Editing a Nanobody Against a Dual Specificity Phosphatase

The target is the catalytic domain of a dual specificity phosphatase from Acidobacteriaceae, and the binder is a nanobody, numbered sequentially along its chain. Every structure and outcome here comes from a model's prediction, not from an experiment.

Target: MIQVYPNLFVGSQDDYEMGRNEFGSWLVIQACKEPYHRQALGYTGRAVSKDHPEYLIAKRDNRLILNLVDAADPAYIPDEIMDTAISEIHAALARGQQVFVHCNQGHSRSPAIAMLYMGTHTDVLPLSFEDARVTFSGIYPPFAPAGGTSGFLRRRWLLLR

Starting design: QVQLVESGGGLVRPGGSLRLSCAASGSIFSSAHNGWYRQAPGKQRELVARILTGGNTRYADSVKGRFTISRDNAKNAVYLQMNSLKPEDTAVYYCNAMDPFAPLSHYWGQGTQVTVSS

Computed backbone of the complex, before any changes:
């Protein structure tokens, strides 16, 4: 896992599972429908009902668990998921808590959440999306966003400028 | 419900100064990120200056060194000091507040006109 901002770390499912016993005092954001959101709700089918109160987001102890897949189309990324994630990061960092954001491979969903946080709640990234993407890739070299996460970030950067 | 009211706009000659004020009502002011945006005729609205909850500031390149954003939490007010004004600074200036816990929830004032002309 890689530190991208003071007390903010990004990585993969493997990083989480290898360090699992050390995150007890951290906020852990799991940007993974599989396996973590499915396990939290306890369903075995392909999907849970959209009427389920935790359909988008589940909280378990120190984990914020997101129903997020690495979609090719930004239309499939709910603003509510991304905004809840970055607001929880903001609150956690304001109280001095360490935060770990991970997805399955650590290339798209989890770094996109961190980049969105840094653009929305800090001034460390450029106002141009293309410049911000380059700067963030220098901070987090594994960054390889899918079309959905890239398009979502581009749209959100337009709101910042 | 947050209300933002801008004041201090007007007509000024090139090289002059103006101070914009934004009075905020509502309980989220001290936890908000605040900003000043401007929109010139025929152009898209653009960020001029932003001040984060923690006090960090950011400026558009076109105004760096000439404009200063500040906040007074006791008065629920945000200010934009504009010095060395140029004709290209002519625009309607809007005060903005963003709730960090609802980042798509932006609150806007109605705007104040700034005109820089001989």
């Amino acid at each position: 896992m890689i530190q991208v901002y003071p007390n903010l770390f990004v990585g993969s499912q493997d990083d989480y599972e290898m360090g699992r016993n050390e995150f007890g005092s951290w906020l852990v954001i799991q940007a993974c429908k599989e396996p973590y959101h499915r396990q939290a709700l306890g369903y075995t089918g392909r999907a849970v009902s959209k009427d389920h109160p935790e359909y988008l987001i589940a909280k378990r102890d120190n984990r914020l668990i997101l129903n997020l897949v690495d979609a090719a189309d930004p239309a499939y990324i709910p603003d509510e998921i991304m905004d809840t994630a970055i607001s929880e990061i903001h609150a956690a960092l304001a109280r001095g808590q360490q935060v770990f954001v991970h997805c399955n491979q650590g290339h798209s969903r989890s770094p996109a959440i961190a980049m969105l946080y840094m653009g929305t709640h800090t001034d460390v990234l450029p106002l141009s999306f293309e410049d911000a993407r380059v700067t963030f890739s220098g901070i987090y070299p594994p960054f390889a966003p899918a079309g959905g996460t890239s398009g979502f970030l581009r749209r959100r950067w337009l709101l910042l400028r | 419900q947050v209300q933002l009211v801008e004041s201090g706009g007007g007509l000024v000659r090139p090289g002059g100064s103006l101070r914009l004020s934004c009075a905020a009502s509502g309980s989220i002011f001290s936890s908000a990120h605040n900003g000043w945006y401007r929109q010139a005729p025929g152009k898209q609205r653009e960020l001029v200056a932003r001040i984060l909850t923690g006090g960090n500031t950011r400026y558009a390149d076109s105004v760096k060194g000439r404009f200063t954003i500040s906040r007074d939490n006791a008065k629920n007010a945000v200010y934009l000091q504009m010095n060395s004004l140029k004709p290209e600074d002519t625009a309607v200036y809007y005060c903005n507040a963003m709730d960090p816990f609802a980042p798509l929830s932006h609150y806007w004032g109605q705007g104040t006109q700034v005109t820089v002309s001989s």

The nanobody's CDR3 lies along the target helix carrying Asp83, Ile86, Ser87 and His90, and also reaches target Asp79, Thr120 and Arg156. His33 in CDR1 hydrogen-bonds to target His121. In CDR2, Arg50 and Arg58 form salt bridges with target Asp123, while Leu52 rests against the same loop. Framework Leu47 meets target Leu127 and Arg161. This design is the first lead.

1. Taken together, Arg58Leu and Leu104Ile appear to favor predicted binding. In CDR2, Leu58 gives up arginine's salt bridge and hydrogen bonds, only resting against target Asp123. In CDR3, Ile104 keeps target Asp79 and Arg156 and adds packing and a backbone hydrogen bond with Asp83. Binder Arg50 also loses its salt bridge, while Tyr37 gains a hydrogen bond to the backbone of target Leu159 and Met98 meets target Thr120. Neither edit can be credited alone, and both enter the current lead.

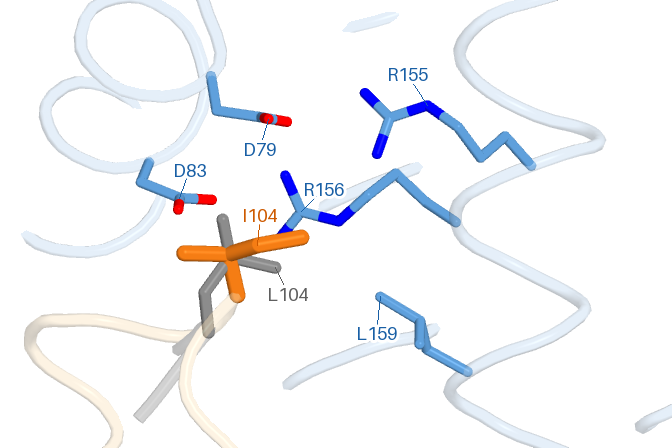
Leu104Ile beside target Asp79, Asp83 and Arg156, with the old side chain gray, the new one orange and target residues blue. Only one of the repeated predictions is pictured each time, with dashes for its possible hydrogen bonds; some don't hold up in repeat predictions, and the text doesn't count them.

2. The binder is altered by Leu52Asn, Phe101Thr and Pro103Lys, and its predicted grip is greatly loosened. The mutant has no dependable placement. In the current lead, Leu52 lies against target His121 and Thr122, Phe101 grazes Ser87, and Pro103 fits against Asp83, Ile86 and Thr120. Polar replacements may spoil this packing. The lead stands.

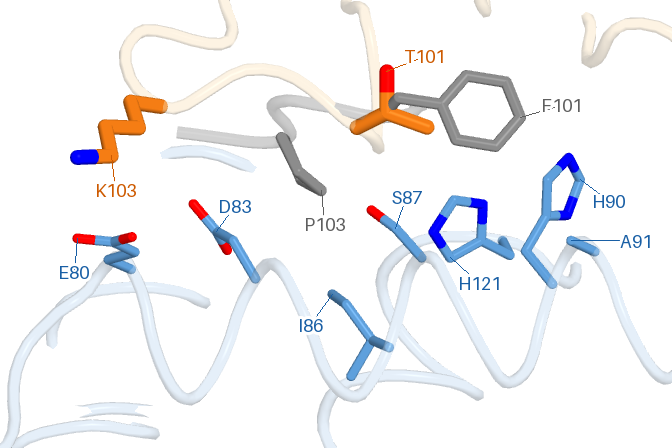
Pro103Lys and Phe101Thr laid onto the earlier pose, near target Asp83, Ile86 and Ser87.

3. When introduced into this binder, Asp99Arg and Phe101Tyr severely impair modelled binding. Asp99 has no lasting target contact and Phe101 very little, yet the mutant finds no reliable pose. The contacts do not explain the loss, and both edits are dropped.

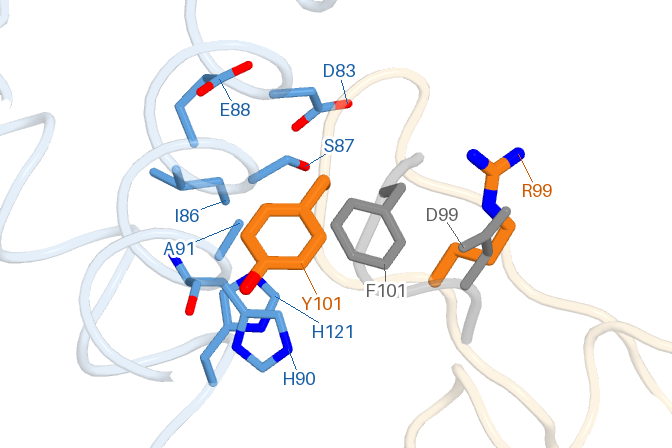
Phe101Tyr and Asp99Arg laid onto the earlier pose, near target Ser87, Glu88 and His90.

4. Taken together, Leu52Ile, Phe101Trp and Pro103Val appear to strongly disfavor predicted binding. All three remain hydrophobic, but the mutant's placement becomes uncertain. Shape may matter, and removing proline's ring could loosen CDR3 over target Ile86 and Thr120. None is kept.

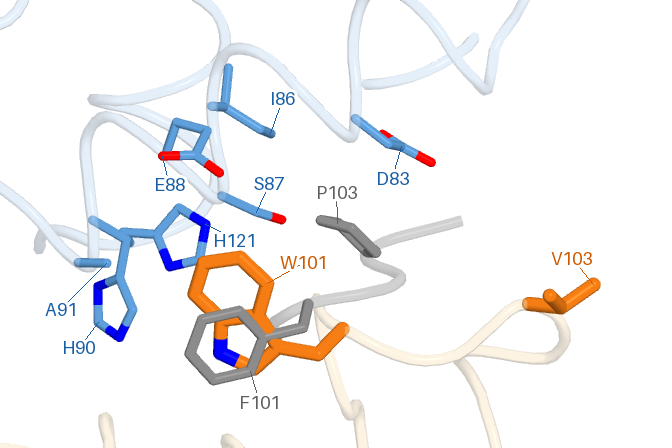
Pro103Val and Phe101Trp laid onto the earlier pose, near target Ile86, Ser87 and His90.

5. The binder is altered by Ile104Tyr, and its computed grip is much weakened. Ile104 sits among target Asp79, Asp83 and Arg156, whereas the mutant cannot be placed with confidence. A long, rigid ring probably fits poorly where a compact aliphatic chain sat. Ile104 stays.

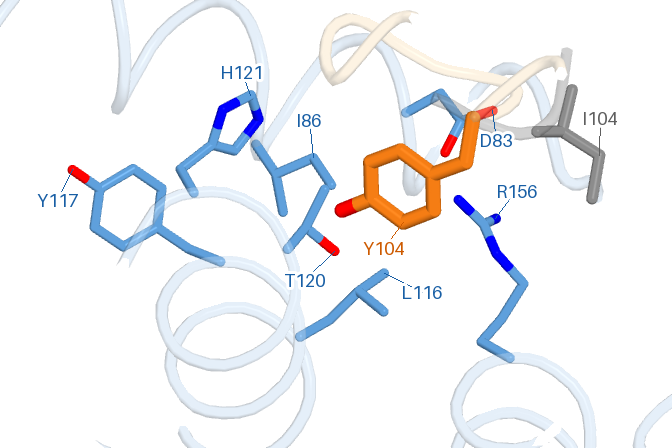
Ile104Tyr laid onto the earlier pose, near target Asp83, Tyr117 and Arg156.

6. When introduced together, Pro100Leu and Pro103Arg greatly impair predicted binding. The pose shifts. Leu100 meets target Thr120 and His121 but lacks proline's backbone hydrogen bond to Ser87. Arg103 leaves target Asp83, Ile86 and Thr120 for Asp79. Binder His33 and Tyr37 also switch hydrogen-bond partners, so the new contacts seem a poor exchange. The lead is unchanged.

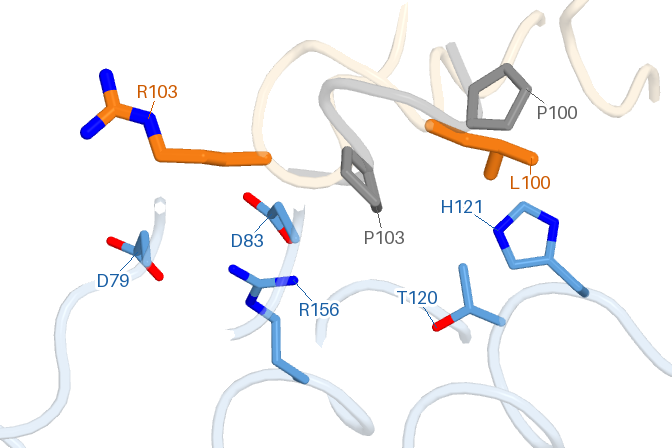
Pro103Arg and Pro100Leu near target Asp79, Thr120 and His121, with the old binder laid onto the new pose.

7. As a group, Asn56Gly, Met98Leu and Phe101Tyr appear to strongly disfavor modelled binding. In CDR2, Gly56 nearly loses asparagine's contact with target Asp123. Leu98 gives up target Thr120 and only brushes Leu160. Tyr101 gains target His90, but binder Pro103 and Ile104 lose some of their packing, which may outweigh that gain. All three are discarded.

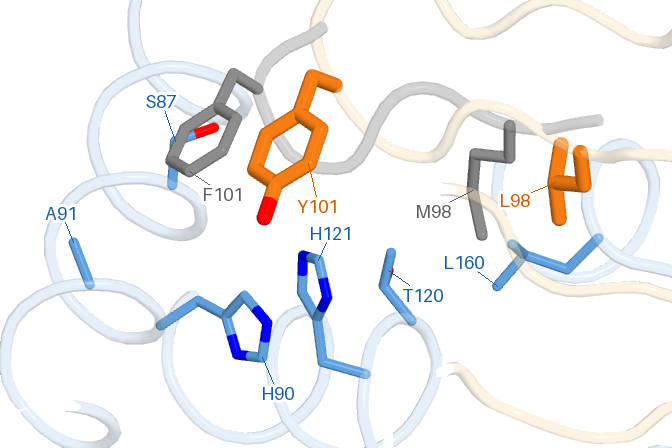
Phe101Tyr and Met98Leu with target His90, Thr120 and Leu160.

8. The binder is altered by Arg50Ala, and its predicted hold is greatly loosened. In the current lead, Arg50 hydrogen-bonds to the backbone of target Leu160. Alanine has neither the reach nor a side-chain donor, which plausibly explains why no reliable pose emerges. Arg50 stays.

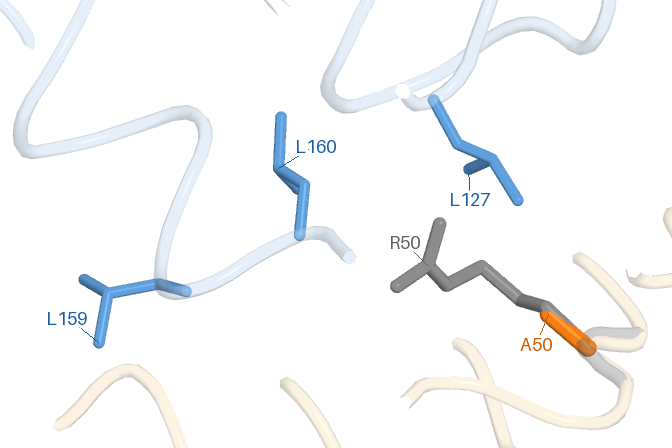
Arg50Ala laid onto the earlier pose, near target Leu127, Leu159 and Leu160.

9. When introduced into CDR3, Pro100Leu, Pro103Glu and Ile104Tyr severely impair computed binding. The mutant's position is unresolved. Tyr104 is damaging enough alone, so little can be learned about the other edits, although Glu103 would bring a negative charge close to target Asp83. The lead stands.

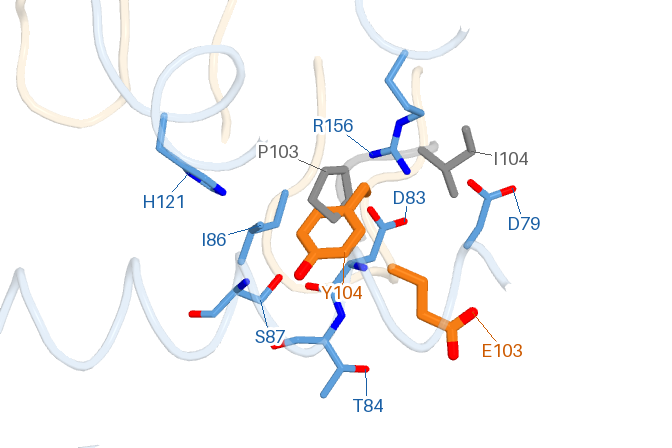
Ile104Tyr and Pro103Glu laid onto the earlier pose, near target Asp79, Asp83 and Ile86.

10. Taken together, Leu52Tyr, Phe101Val and Ile104Glu appear to strongly disfavor predicted binding. No trustworthy pose remains. Glu104 could be repelled by target Asp79 and Asp83, but the leucine against target His121 and Thr122 is also gone, so the cause is unclear. None is retained.

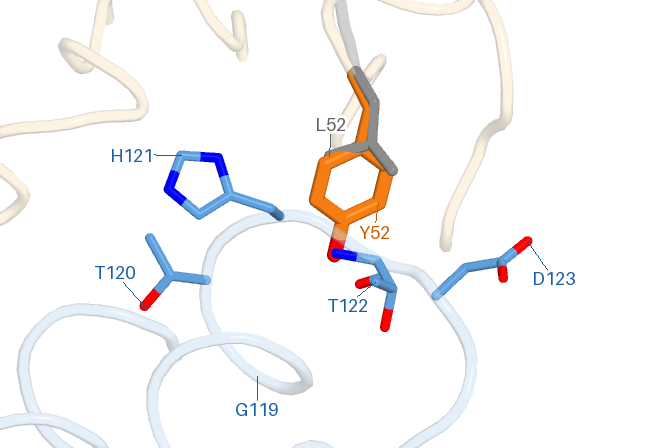
Leu52Tyr laid onto the earlier pose, near target His121, Thr122 and Asp123.

11. The binder is altered by Leu52Ser, and its modelled grip is much loosened. The mutant has no settled placement. Small, polar serine probably cannot cover target His121 and Thr122 as leucine does. Leu52 stays.

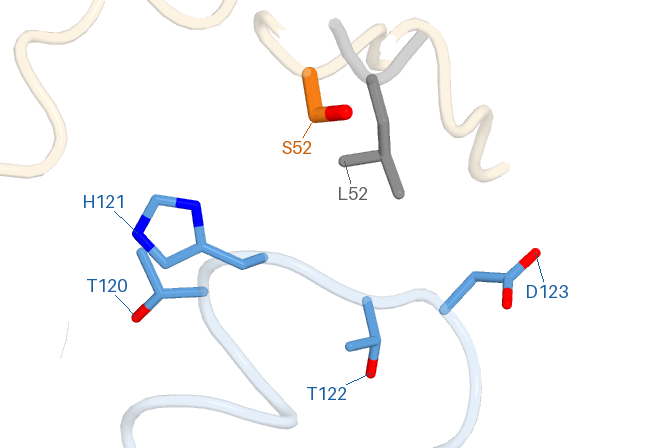
Leu52Ser with target Thr120, His121, Thr122 and Asp123.

12. When introduced alone, Leu52Tyr greatly impairs predicted binding. The nanobody adopts a different pose, in which Tyr52 lies against target Asp79, Glu80 and Asp83 and hydrogen-bonds to Asp83. Its hydroxyl may be hard to accommodate at the original site by target His121 and Thr122. The edit is dropped.

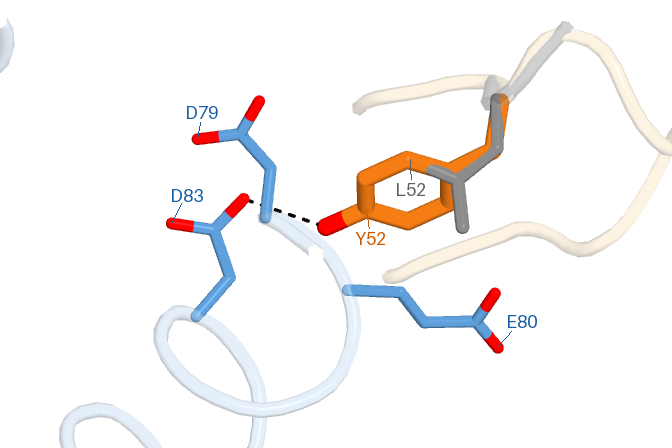
Leu52Tyr beside target Asp79, Glu80 and Asp83, with the old binder laid onto the new pose.

13. Taken on its own, Arg50Tyr appears to strongly disfavor computed binding. As with alanine, the pose becomes uncertain. Bulk evidently cannot replace arginine, whose flexible reach and hydrogen bond to the backbone of target Leu160 may be what counts. The lead is unchanged.

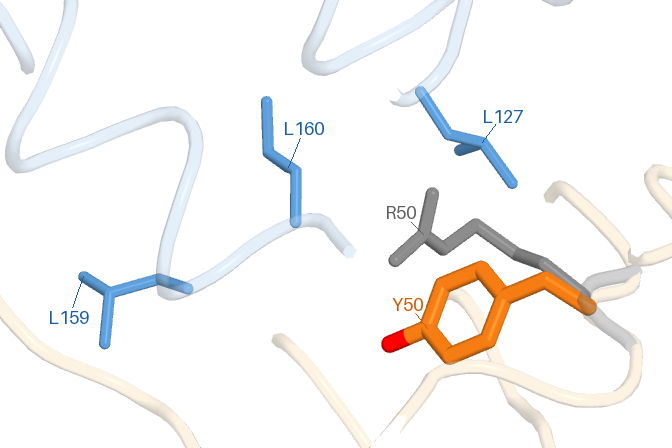
Arg50Tyr laid onto the earlier pose, near target Leu127, Leu159 and Leu160.

14. The binder is altered by Pro100Val, and its predicted grip is greatly tightened. Val100 preserves the backbone hydrogen bond to target Ser87 and adds packing against His90 and His121. Binder Phe101 gains its own backbone bond to Ser87, while Met98 reaches target Leu160 and His106 reaches Leu159. Compact valine may fill the space while letting CDR3 settle more closely. Leucine here was tried only alongside other edits, so the comparison is imperfect. This mutant becomes the current lead.

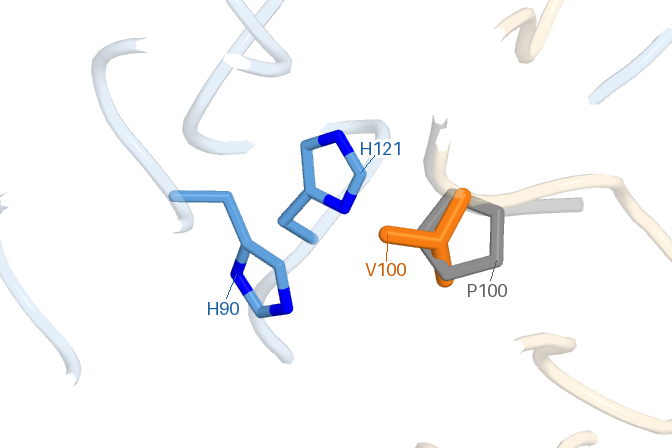
Pro100Val with target His90 and His121.

15. When introduced together, Leu52Phe, Thr53Asp and Tyr59Arg improve predicted binding. Phe52 keeps target His121 and Thr122 and extends to Asp123, suggesting that a ring without tyrosine's hydroxyl can fit. Asp53 turns a glancing contact with target His90 into packing and a hydrogen bond, a natural pairing of carboxylate and histidine. Arg59 loses tyrosine's faint contact with target Leu127. Binder Val100 no longer packs against His121, nor Arg50 against Leu160. The credit cannot be divided, and all three edits join the current lead.

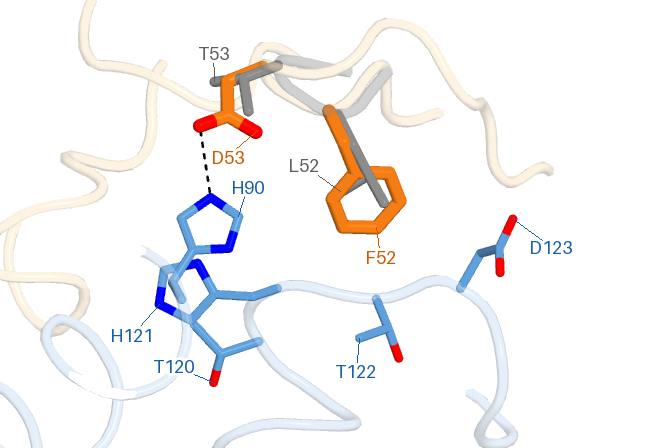
Leu52Phe and Thr53Asp with target His90, His121, Thr122 and Asp123.

16. Taken together, Met98Leu and Ala102Gly appear to strongly disfavor modelled binding. Met98 spans target Thr120 and Leu160, whereas Leu98 only skims Leu160. Gly102 loses alanine's light touch on target Ser87. The pose shifts, breaking the bonds from binder His33 to target His121 and from Tyr37 to target Leu159. Leucine may lack methionine's reach, and glycine may slacken the loop. Neither is kept.

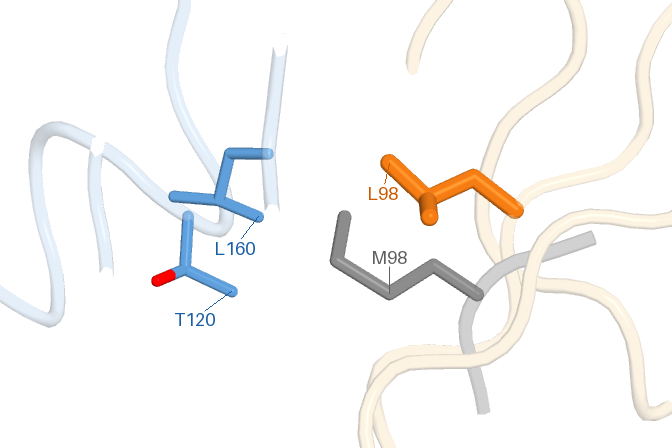
Met98Leu with target Thr120 and Leu160.

The best design overall is mutant 15, which carries Leu52Phe, Thr53Asp, Arg58Leu, Tyr59Arg, Pro100Val and Leu104Ile. Its interface is modelled with confidence, and it is predicted to bind far better than the starting design.

Final design: QVQLVESGGGLVRPGGSLRLSCAASGSIFSSAHNGWYRQAPGKQRELVARIFDGGNTLRADSVKGRFTISRDNAKNAVYLQMNSLKPEDTAVYYCNAMDVFAPISHYWGQGTQVTVSS

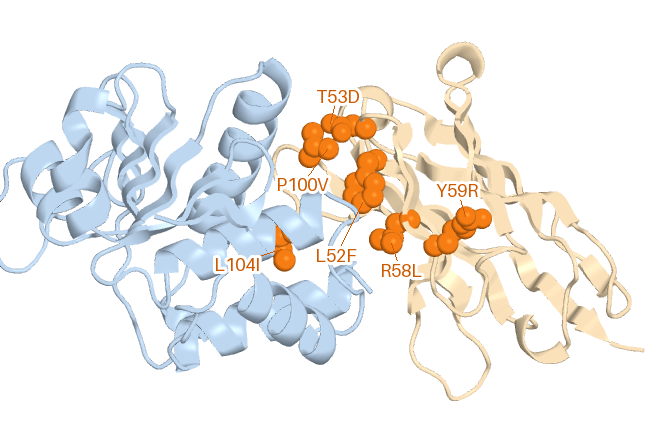
The final complex, with the target pale blue, the binder pale orange and side chains that differ from the start as orange spheres.

The predictions favor a CDR3 that fits closely against the target's helices. Compact Val100 and its neighbor Phe101 bond through their backbones to target Ser87, Pro103 covers target Asp83, Ile86 and Thr120, and aliphatic Ile104 sits among target Asp79, Asp83 and Arg156. Flexible Met98 links target Thr120 and Leu160. In CDR2, the predictions favor arginine at 50 to reach the backbone of target Leu160, and leucine or phenylalanine at 52 against target His121 and Thr122. Binder His33, Tyr37 and Asp53 add hydrogen bonds to target His121, Leu159 and His90, respectively, while the starting salt bridges to Asp123 appear dispensable.

The clearest edits to avoid are alanine or tyrosine at binder position 50, serine or tyrosine at 52, and tyrosine at 104. Leucine at 98 and replacements of Phe101 or Pro103 also fare badly in the predictions, but were tried only in combination, so the case against them is less certain.